Target, a polysaccharide deacetylase family protein from Actinomycetes: MVTGTLSSGSEPEPMGATDQQASDGGGTNEVIHQVDTDDRVIFVTIDDGHYPSPRALDLVREHQMPVSLFLNAEPVRLHASYFEEYVALGNRVHSHTMNHPDLRQLAPAGQEEEICGMVEMLQENFDPSAIGSLLRAPYGASDASTAEAAAACDITTVVHWSGTAEDGHVSLAHGDELLPGDIILTHFTDDLPANLEQIQRMADEAGLTIARLEDYL

Starting binder, a nanobody (VHH): ELQLVESGGGLVQAGGSLTVSCAASGSISRIYIMGWSRQAPGKERELVAEISIYGIINYADTVKGRFTISRDNAKNTLYLQMNSLKPEDTAMYYCAALTHDSQPPDKFDYWGQGTQVTVSG

Co-folded model of the target and the binder:
């Protein structure tokens, strides 16, 4: 017996990748922790937006560092022109929810409001070409309702991470060395310049290039 | 490094009011949530109230309607106004903060030394 949409039809049920449970074939909102790639690349992602460091922007510019921004509503209201400088460098902005709640504590409608509301906030403040379709859940905390809410908001991928940068130190979920496809989380906090410098140094030492996450998703 | 210093604890009669304060200094840009927890002798520490950087407030059921949490961003100071105090509110009150966004909440990762609140009567 075929299940769901005719599994023998034109839309196969992809189970080839052994990543964390993927949903059905079209438009999935799987949570990724890293990119599966043969390219020697890693990715830098920066969350929230509440400490708009001029030095961090200078470093991104100086290194021509591709970054992906996951923003909350209040930082965009207060500091849109700061984030537009990142956009002018070719970087994209994505939803980090409006108010940074633990989404699992909200009913499905509340999750949708937080996710879609942030997409609308981005649309009001940035050129359409700069607005991405990625979501990062606050605290990395999501559930099945989150996947449904994200899909309703035209989110294509929920992005977790495989490493973090904090206090000038990179911590990796899988070991001591950067690996191709690593997604590094950092934040708009006072230590962001030190974090970006350390990520760049470690990438250089490992023979890895910091690439644009949106080109690989 | 983030530092949290509480003040304002003391002895108060049942039915009275007291405000405790927490001054935050250092790496304050990293704060996502600040809050108050309390620990009575022989009991586990329990959340009393918390406020996020964007103003989401939560209270424990046992204090809702009697306690008010607030934050003065200009002074980087967290307040807990406690009204209609009961002997059961007697505890060491700790200021706390969550400073990272990288794990499901095991809530607070920075703690103050605490300030004692004693409700007699």
């Amino acid at each position: 017996m075929v299940t769901g949409t005719l599994s023998s039809g034109s839309e196969p049920e992809p189970m080839g990748a052994t990543d964390q449970q993927a949903s059905d074939g079209g438009g999935t909102n799987e949570v990724i922790h890293q990119v599966d790639t043969d390219d020697r690349v890693i990715f830098v992602t920066i969350d929230d937006g509440h400490y708009p460091s001029p030095r961090a922007l200078d470093l991104v510019r100086e290194h021509q560092m591709p970054v992906s921004l996951f923003l909350n509503a209040e930082p965009v209201r207060l500091h849109a022109s700061y984030f537009e400088e990142y956009v002018a460098l070719g970087n994209r902005v994505h939803s980090h929810t409006m108010n940074h709640p633990d989404l699992r504590q909200l009913a499905p409608a509340g999750q949708e409001e937080e996710i879609c509301g942030m997409v609308e906030m981005l649309q009001e403040n940035f050129d359409p070409s700069a607005i991405g379709s990625l979501l990062r859940a606050p605290y990395g905390a999501s559930d099945a309702s989150t996947a449904e809410a994200a899909a309703a908001c035209d989110i294509t991928t929920v992005v977790h991470w495989s490493g973090t940068a904090e206090d000038g130190h990179v911590s990796l979920a899988h070991g001591d060395e950067l690996l191709p496809g690593d997604i590094i989380l950092t934040h708009f906090t006072d230590d962001l310049p030190a974090n970006l410098e350390q990520i760049q140094r470690m990438a250089d030492e490992a023979g890895l290039t910091i690439a644009r996450l949106e080109d690989y998703l | 490094e983030l530092q949290l210093v509480e003040s304002g604890g003391g002895l108060v009669q049942a039915g009275g009011s007291l405000t405790v304060s927490c001054a935050a200094s250092g790496s304050i840009s990293r704060i996502y949530i600040m809050g108050w927890s309390r620990q009575a002798p022989g009991k586990e520490r329990e959340l009393v109230a918390e406020i996020s950087i964007y103003g989401i407030i939560n209270y424990a059921d046992t204090v809702k309607g009697r306690f008010t949490i607030s934050r003065d961003n200009a002074k980087n100071t967290l307040y807990l106004q406690m009204n209609s105090l009961k002997p059961e509110d007697t505890a060491m009150y700790y200021c706390a903060a969550l400073t990272h966004d990288s794990q499901p909440p095991d809530k607070f990762d920075y703690w103050g030394q605490g300030t004692q609140v004693t409700v007699s009567g």

The site lay mostly in target loops. It combined an aspartate and histidine cluster (D47, D48, H50, H96, H100, H187), an acidic patch (E166, D167, D190, D191) and the aromatics Y51, Y139 and W161. Numbering is sequential along each chain, not an antibody scheme, and residues are the binder's unless assigned to the target. Every binding outcome here is a prediction drawn from a computed structure, and nothing was measured.

## Step 1: positions 30 and 102

After R to K at position 30 and S to T at position 102, the binder was predicted to hold the target more tightly, and became the baseline for further mutations. R30 had formed salt bridges with target D167, D190 and D191; K30 exchanged target D190 for E166. T102 lay against target W161 as serine had, and P104 gained contact with target R104. Either mutation could have been responsible.

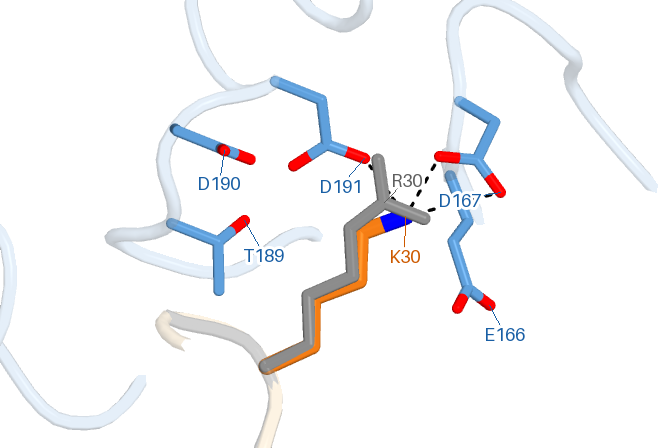
R to K at position 30, with the old side chain (gray) overlaid on the new (orange) near target E166, D167, D190 and D191 (blue). Each close-up shows one of several predicted models, with close polar atoms joined by dashes; the discussion ignores those that don't recur across predictions.

## Step 2: positions 58, 100 and 105

With N to R at position 58, H to L at position 100 and P to G at position 105, the modelled interface was far worse than the baseline's. No reliable pose emerged. N58 had made no lasting contact and binder H100 only marginal ones, whereas P105 had rested on target D102 and Y139. Losing the rigid proline may have loosened CDR3, though this was not tested alone.

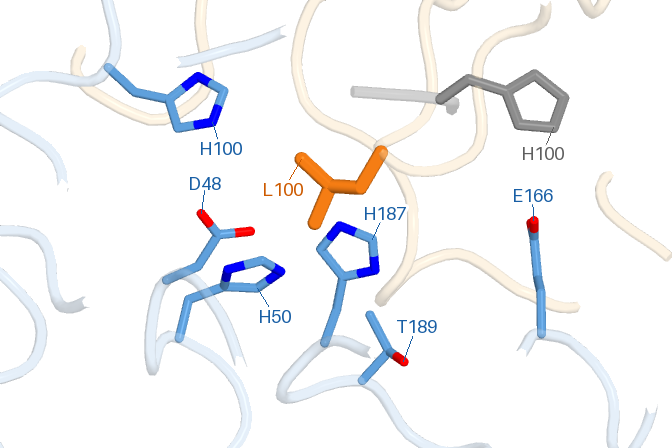
H to L at binder position 100, laid onto the earlier pose near target H50, E166 and H187.

## Step 3: positions 30 and 102

For K to S at position 30 and T to Y at position 102, predicted binding was lower. Short, neutral serine gave up the salt bridges to the acidic patch, a plausible cost, while Y102 still met target W161. The binder also shifted, and S29 lost contact with target Y51 and the backbone of target D190.

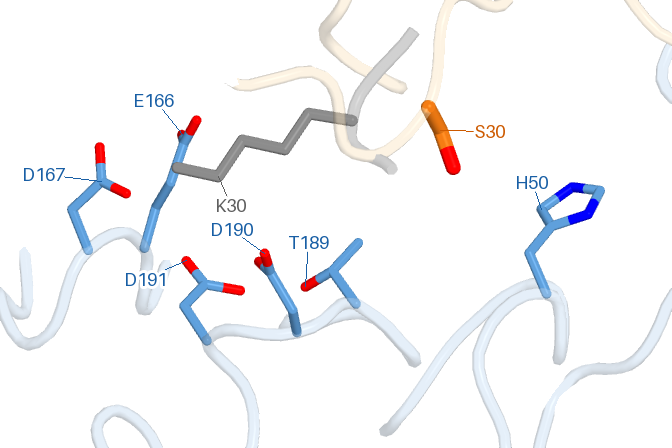
K to S at position 30, near target E166, D167, T189 and D191.

## Step 4: position 29

S to Y at position 29 made a tighter binder in the prediction, and was carried forward. Tyrosine kept the backbone hydrogen bond to target H50 and the contact with target Y51, but dropped serine's hydrogen bonds to target D190. The pose moved, and K30 lost target E166. Aromatic packing may have compensated, but the contacts alone did not explain the gain.

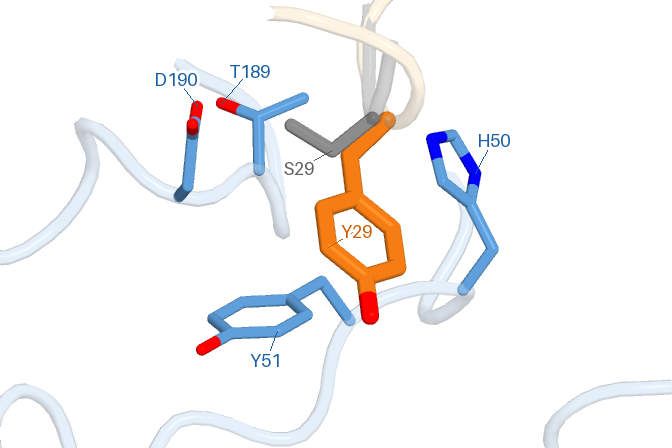
S to Y at position 29, beside target H50, Y51, T189 and D190.

## Step 5: position 103

After Q to G at position 103, the binder was expected to hold on about as tightly as the baseline, which stayed unchanged. Glutamine had only grazed target Y139, while glycine formed a main-chain hydrogen bond with it. Lost contacts, from P104 to target R104 and from F108 to target V2, may have offset that bond.

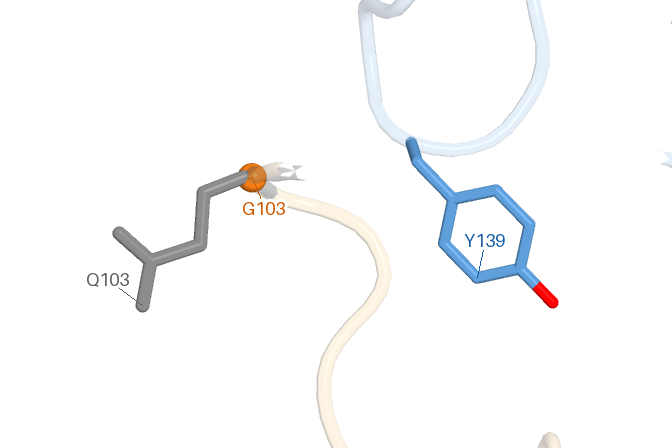
Q to G at position 103, beside target Y139.

## Step 6: positions 105 and 106

The computed interface for P to G at position 105 with D to E at position 106 was far poorer. P105 had leaned on target L6 and Y139, and D106 had shared a backbone hydrogen bond with target T3. The variant could not be placed reliably, again suggesting that glycine at 105 left the loop too flexible.

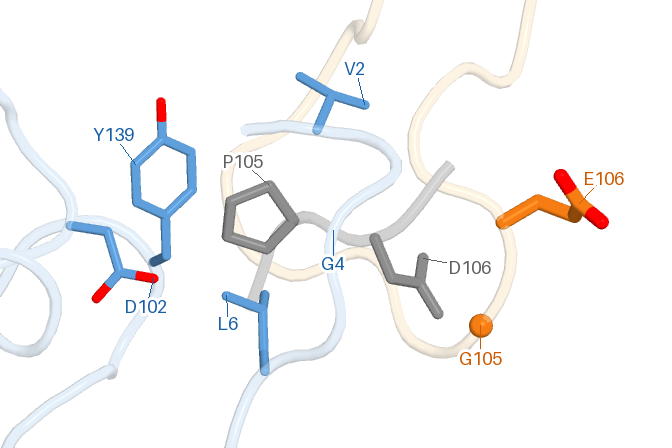
P to G at position 105 and D to E at position 106, near target L6, D102 and Y139.

## Step 7: positions 30 and 101

For K to S at position 30 and D to Y at position 101, predicted binding fell sharply, with no trustworthy pose. K30 had paired with target D167 and D191. D101 had nestled against target H100, Y139 and H187, hydrogen bonding to the last, despite the like charges of target D47 and D48 nearby. Tyrosine may have been too bulky there, compounding the loss of lysine's charge.

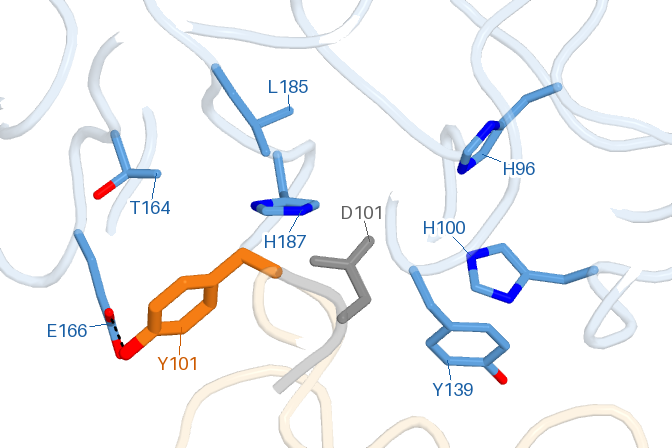
D to Y at position 101, among target H96, H100, Y139 and H187.

## Step 8: positions 104 and 106

P to N at position 104 with D to S at position 106 made a much looser binder in the model. P104 had touched target R104, and D106 the backbone of target T3; neither replacement kept a stable contact. The binder shifted and Y32 came off target H50, so reshaping CDR3 may have disturbed CDR1's seating too.

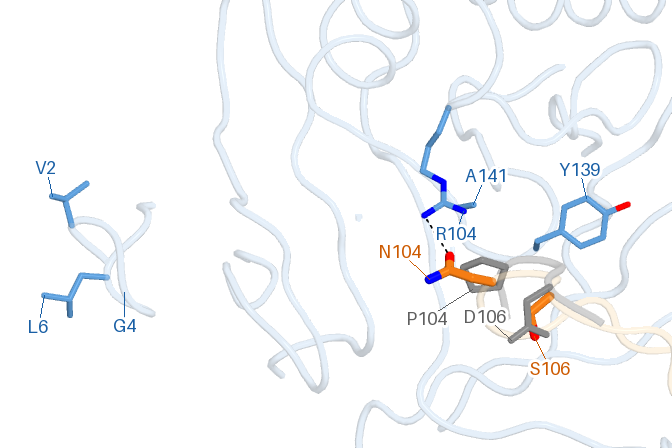
P to N at position 104 and D to S at position 106, near target V2, R104 and Y139.

## Step 9: positions 29, 32 and 101

After Y to G at position 29, Y to F at position 32 and D to S at position 101, the predicted hold was far weaker, and the pose uncertain. The mutations removed the ring against target Y51, the hydroxyl that probably bonded target D48, and the carboxylate beside target H187. Their individual costs could not be separated.

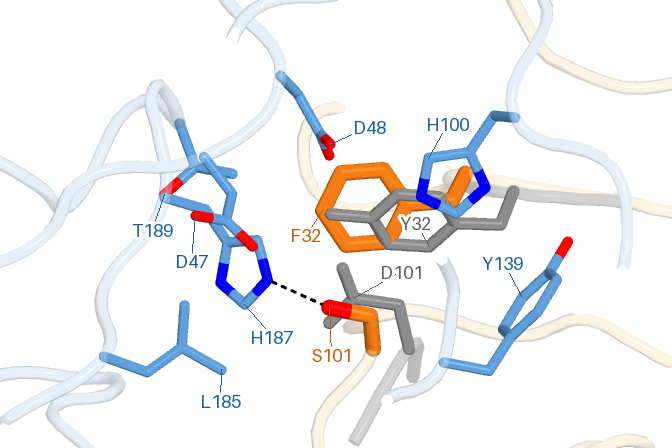
Y to F at position 32 and D to S at position 101, near target D47, D48, H100 and H187.

## Step 10: position 32

With Y to E at position 32, the modelled interface fell far below the baseline's, and no dependable pose remained. Y32 had hydrogen bonded to target D48 and lain against target H50 and H100. Glutamate probably both sacrificed that packing and brought a repelling charge toward the aspartate.

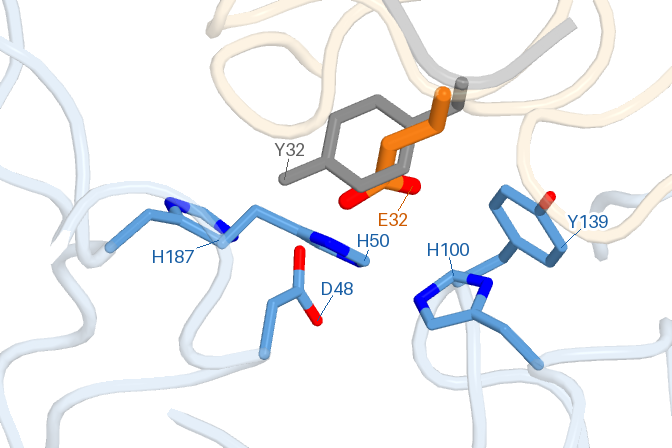
Y to E at position 32, near target D48, H50 and H100.

## Step 11: positions 53 and 103

For I to T at position 53 and Q to M at position 103, computed binding was much lower. Before and after, these positions merely brushed target H50 and Y139 respectively, so the damage seemed indirect. In a shifted pose, Y54 gained contact with target H50 while Y29 and Y32 lost theirs, and D101 lost its backbone bond to target Y139.

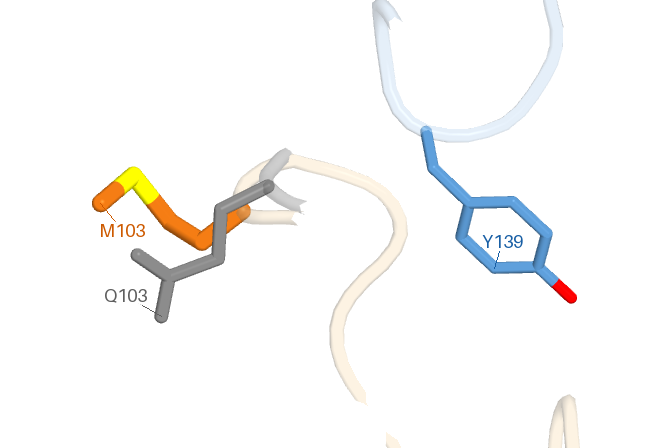
Q to M at position 103, beside target Y139.

## Step 12: positions 32, 50 and 104

Y to K at position 32, E to Y at position 50 and P to Q at position 104 gave a far looser predicted binder, without a credible pose. Y32 had sat in the histidine cluster, E50 against target M1 and V2, and P104 against target R104. Lysine might have complemented target D48, but any such attraction did not rescue this combination.

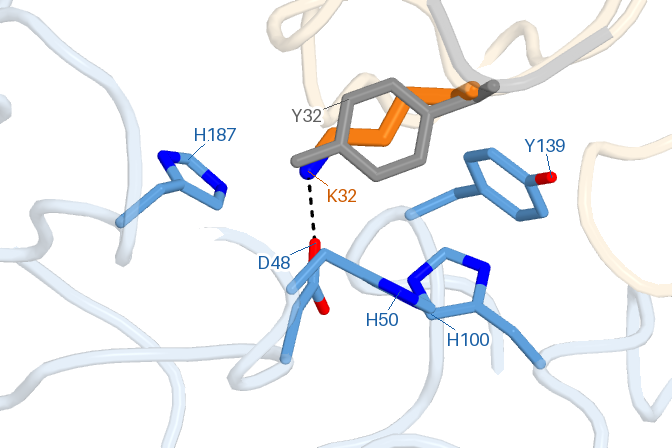
Y to K at position 32, near target D48, H50 and H100.

## Step 13: positions 54 and 108

After Y to F at position 54 and F to I at position 108, the binder was predicted to hold on more loosely. F54 retained tyrosine's packing against target N72, E74, P75, N99 and H100, but I108 no longer reached target V2. CDR1 also lost contacts with target H50 and T189, which may have contributed.

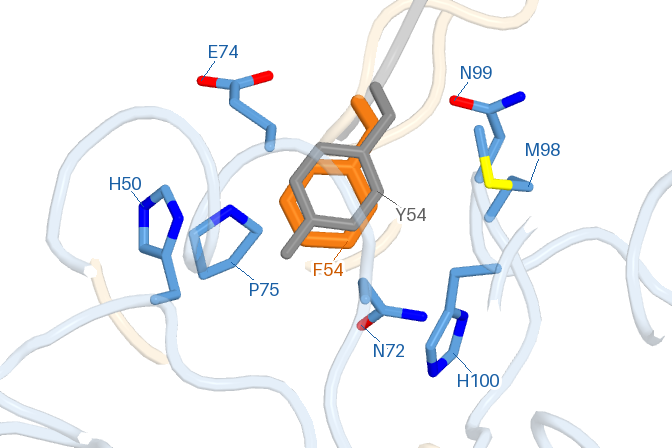
Y to F at position 54, near target N72, E74, P75, N99 and H100.

## Step 14: positions 103 and 107

The computed interface for Q to G at position 103 with K to E at position 107 was better, and both mutations entered the baseline. G103 again bonded to the backbone of target Y139. Since glycine alone had been neutral, E107 appeared to make the difference, at least alongside it. The contacts did not show why: K107 had skimmed target V2, and E107 had no stable partner.

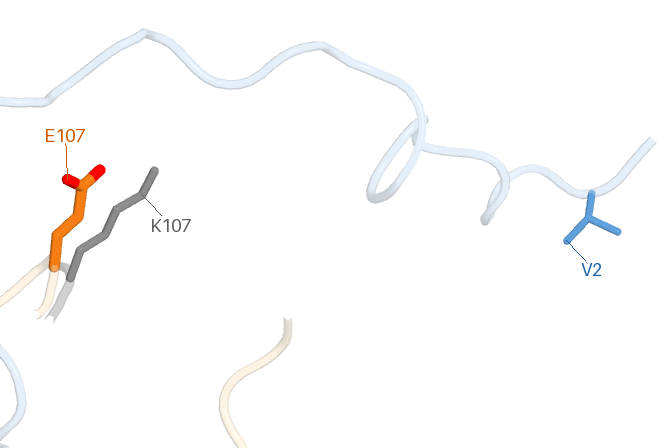
K to E at position 107, near target V2.

## Step 15: positions 29, 33 and 52

For Y to S at position 29, I to L at position 33 and S to N at position 52, predicted binding was higher, and all were kept. S29 recovered its hydrogen bonds to target D190, and K30 regained target E166. N52 hydrogen bonded to the backbone of target N99, which the shorter serine had not reached. L33, like isoleucine, only grazed target Y139. Tyrosine had beaten serine at 29 in step 4, so the reversal could not be assumed to have helped.

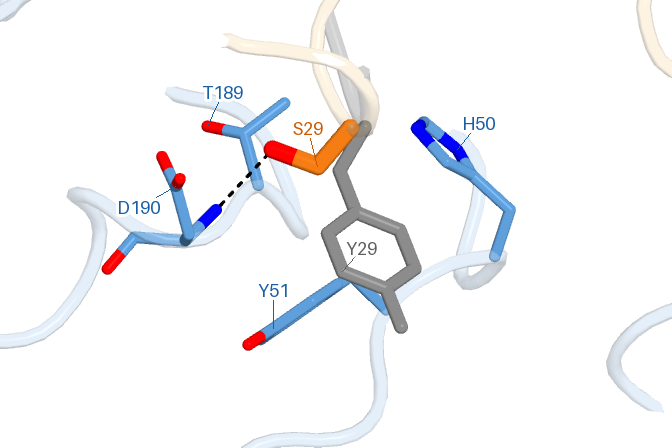
Y to S at position 29, beside target H50, Y51, T189 and D190.

## The resulting design

Step 15 gave the best design, predicted to bind far better than the start: ELQLVESGGGLVQAGGSLTVSCAASGSISKIYLMGWSRQAPGKERELVAEINIYGIINYADTVKGRFTISRDNAKNTLYLQMNSLKPEDTAMYYCAALTHDTGPPDEFDYWGQGTQVTVSG

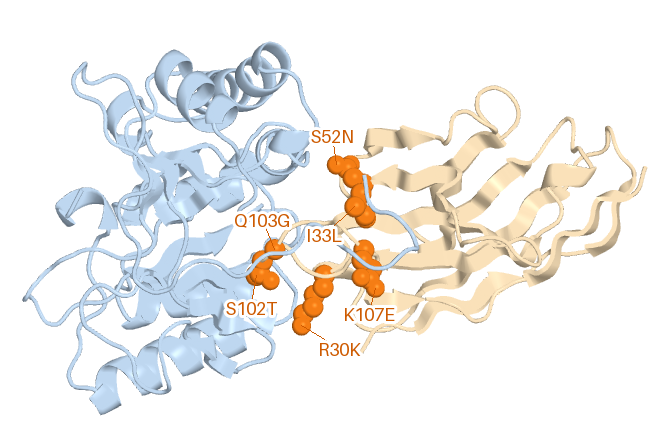
The final complex, with the target pale blue, the binder pale orange and side chains that differ from the start as orange spheres.

## What the predictions favored

At the target's aspartate and histidine cluster, the predictions favored Y32, offering a ring and a hydrogen bond, and the compact hydrogen-bond acceptor D101, although the latter was never changed alone. They favored a positive side chain at 30 facing the acidic patch, with either serine or tyrosine at 29.

In CDR2, the preferred design had an aromatic at 54 for broad packing and an amide at 52 reaching the target backbone. In CDR3, it placed T102 on target W161, set L98, G103 and P105 around target Y139, paired D106 with target R104, and carried glutamate at 107.

The clearest thing to avoid was glutamate at 32. Combinations that replaced Y32, D101, P104, P105 or D106, or joined T53 with M103, were also predicted to bind far worse, and both that put serine at 30 lost ground.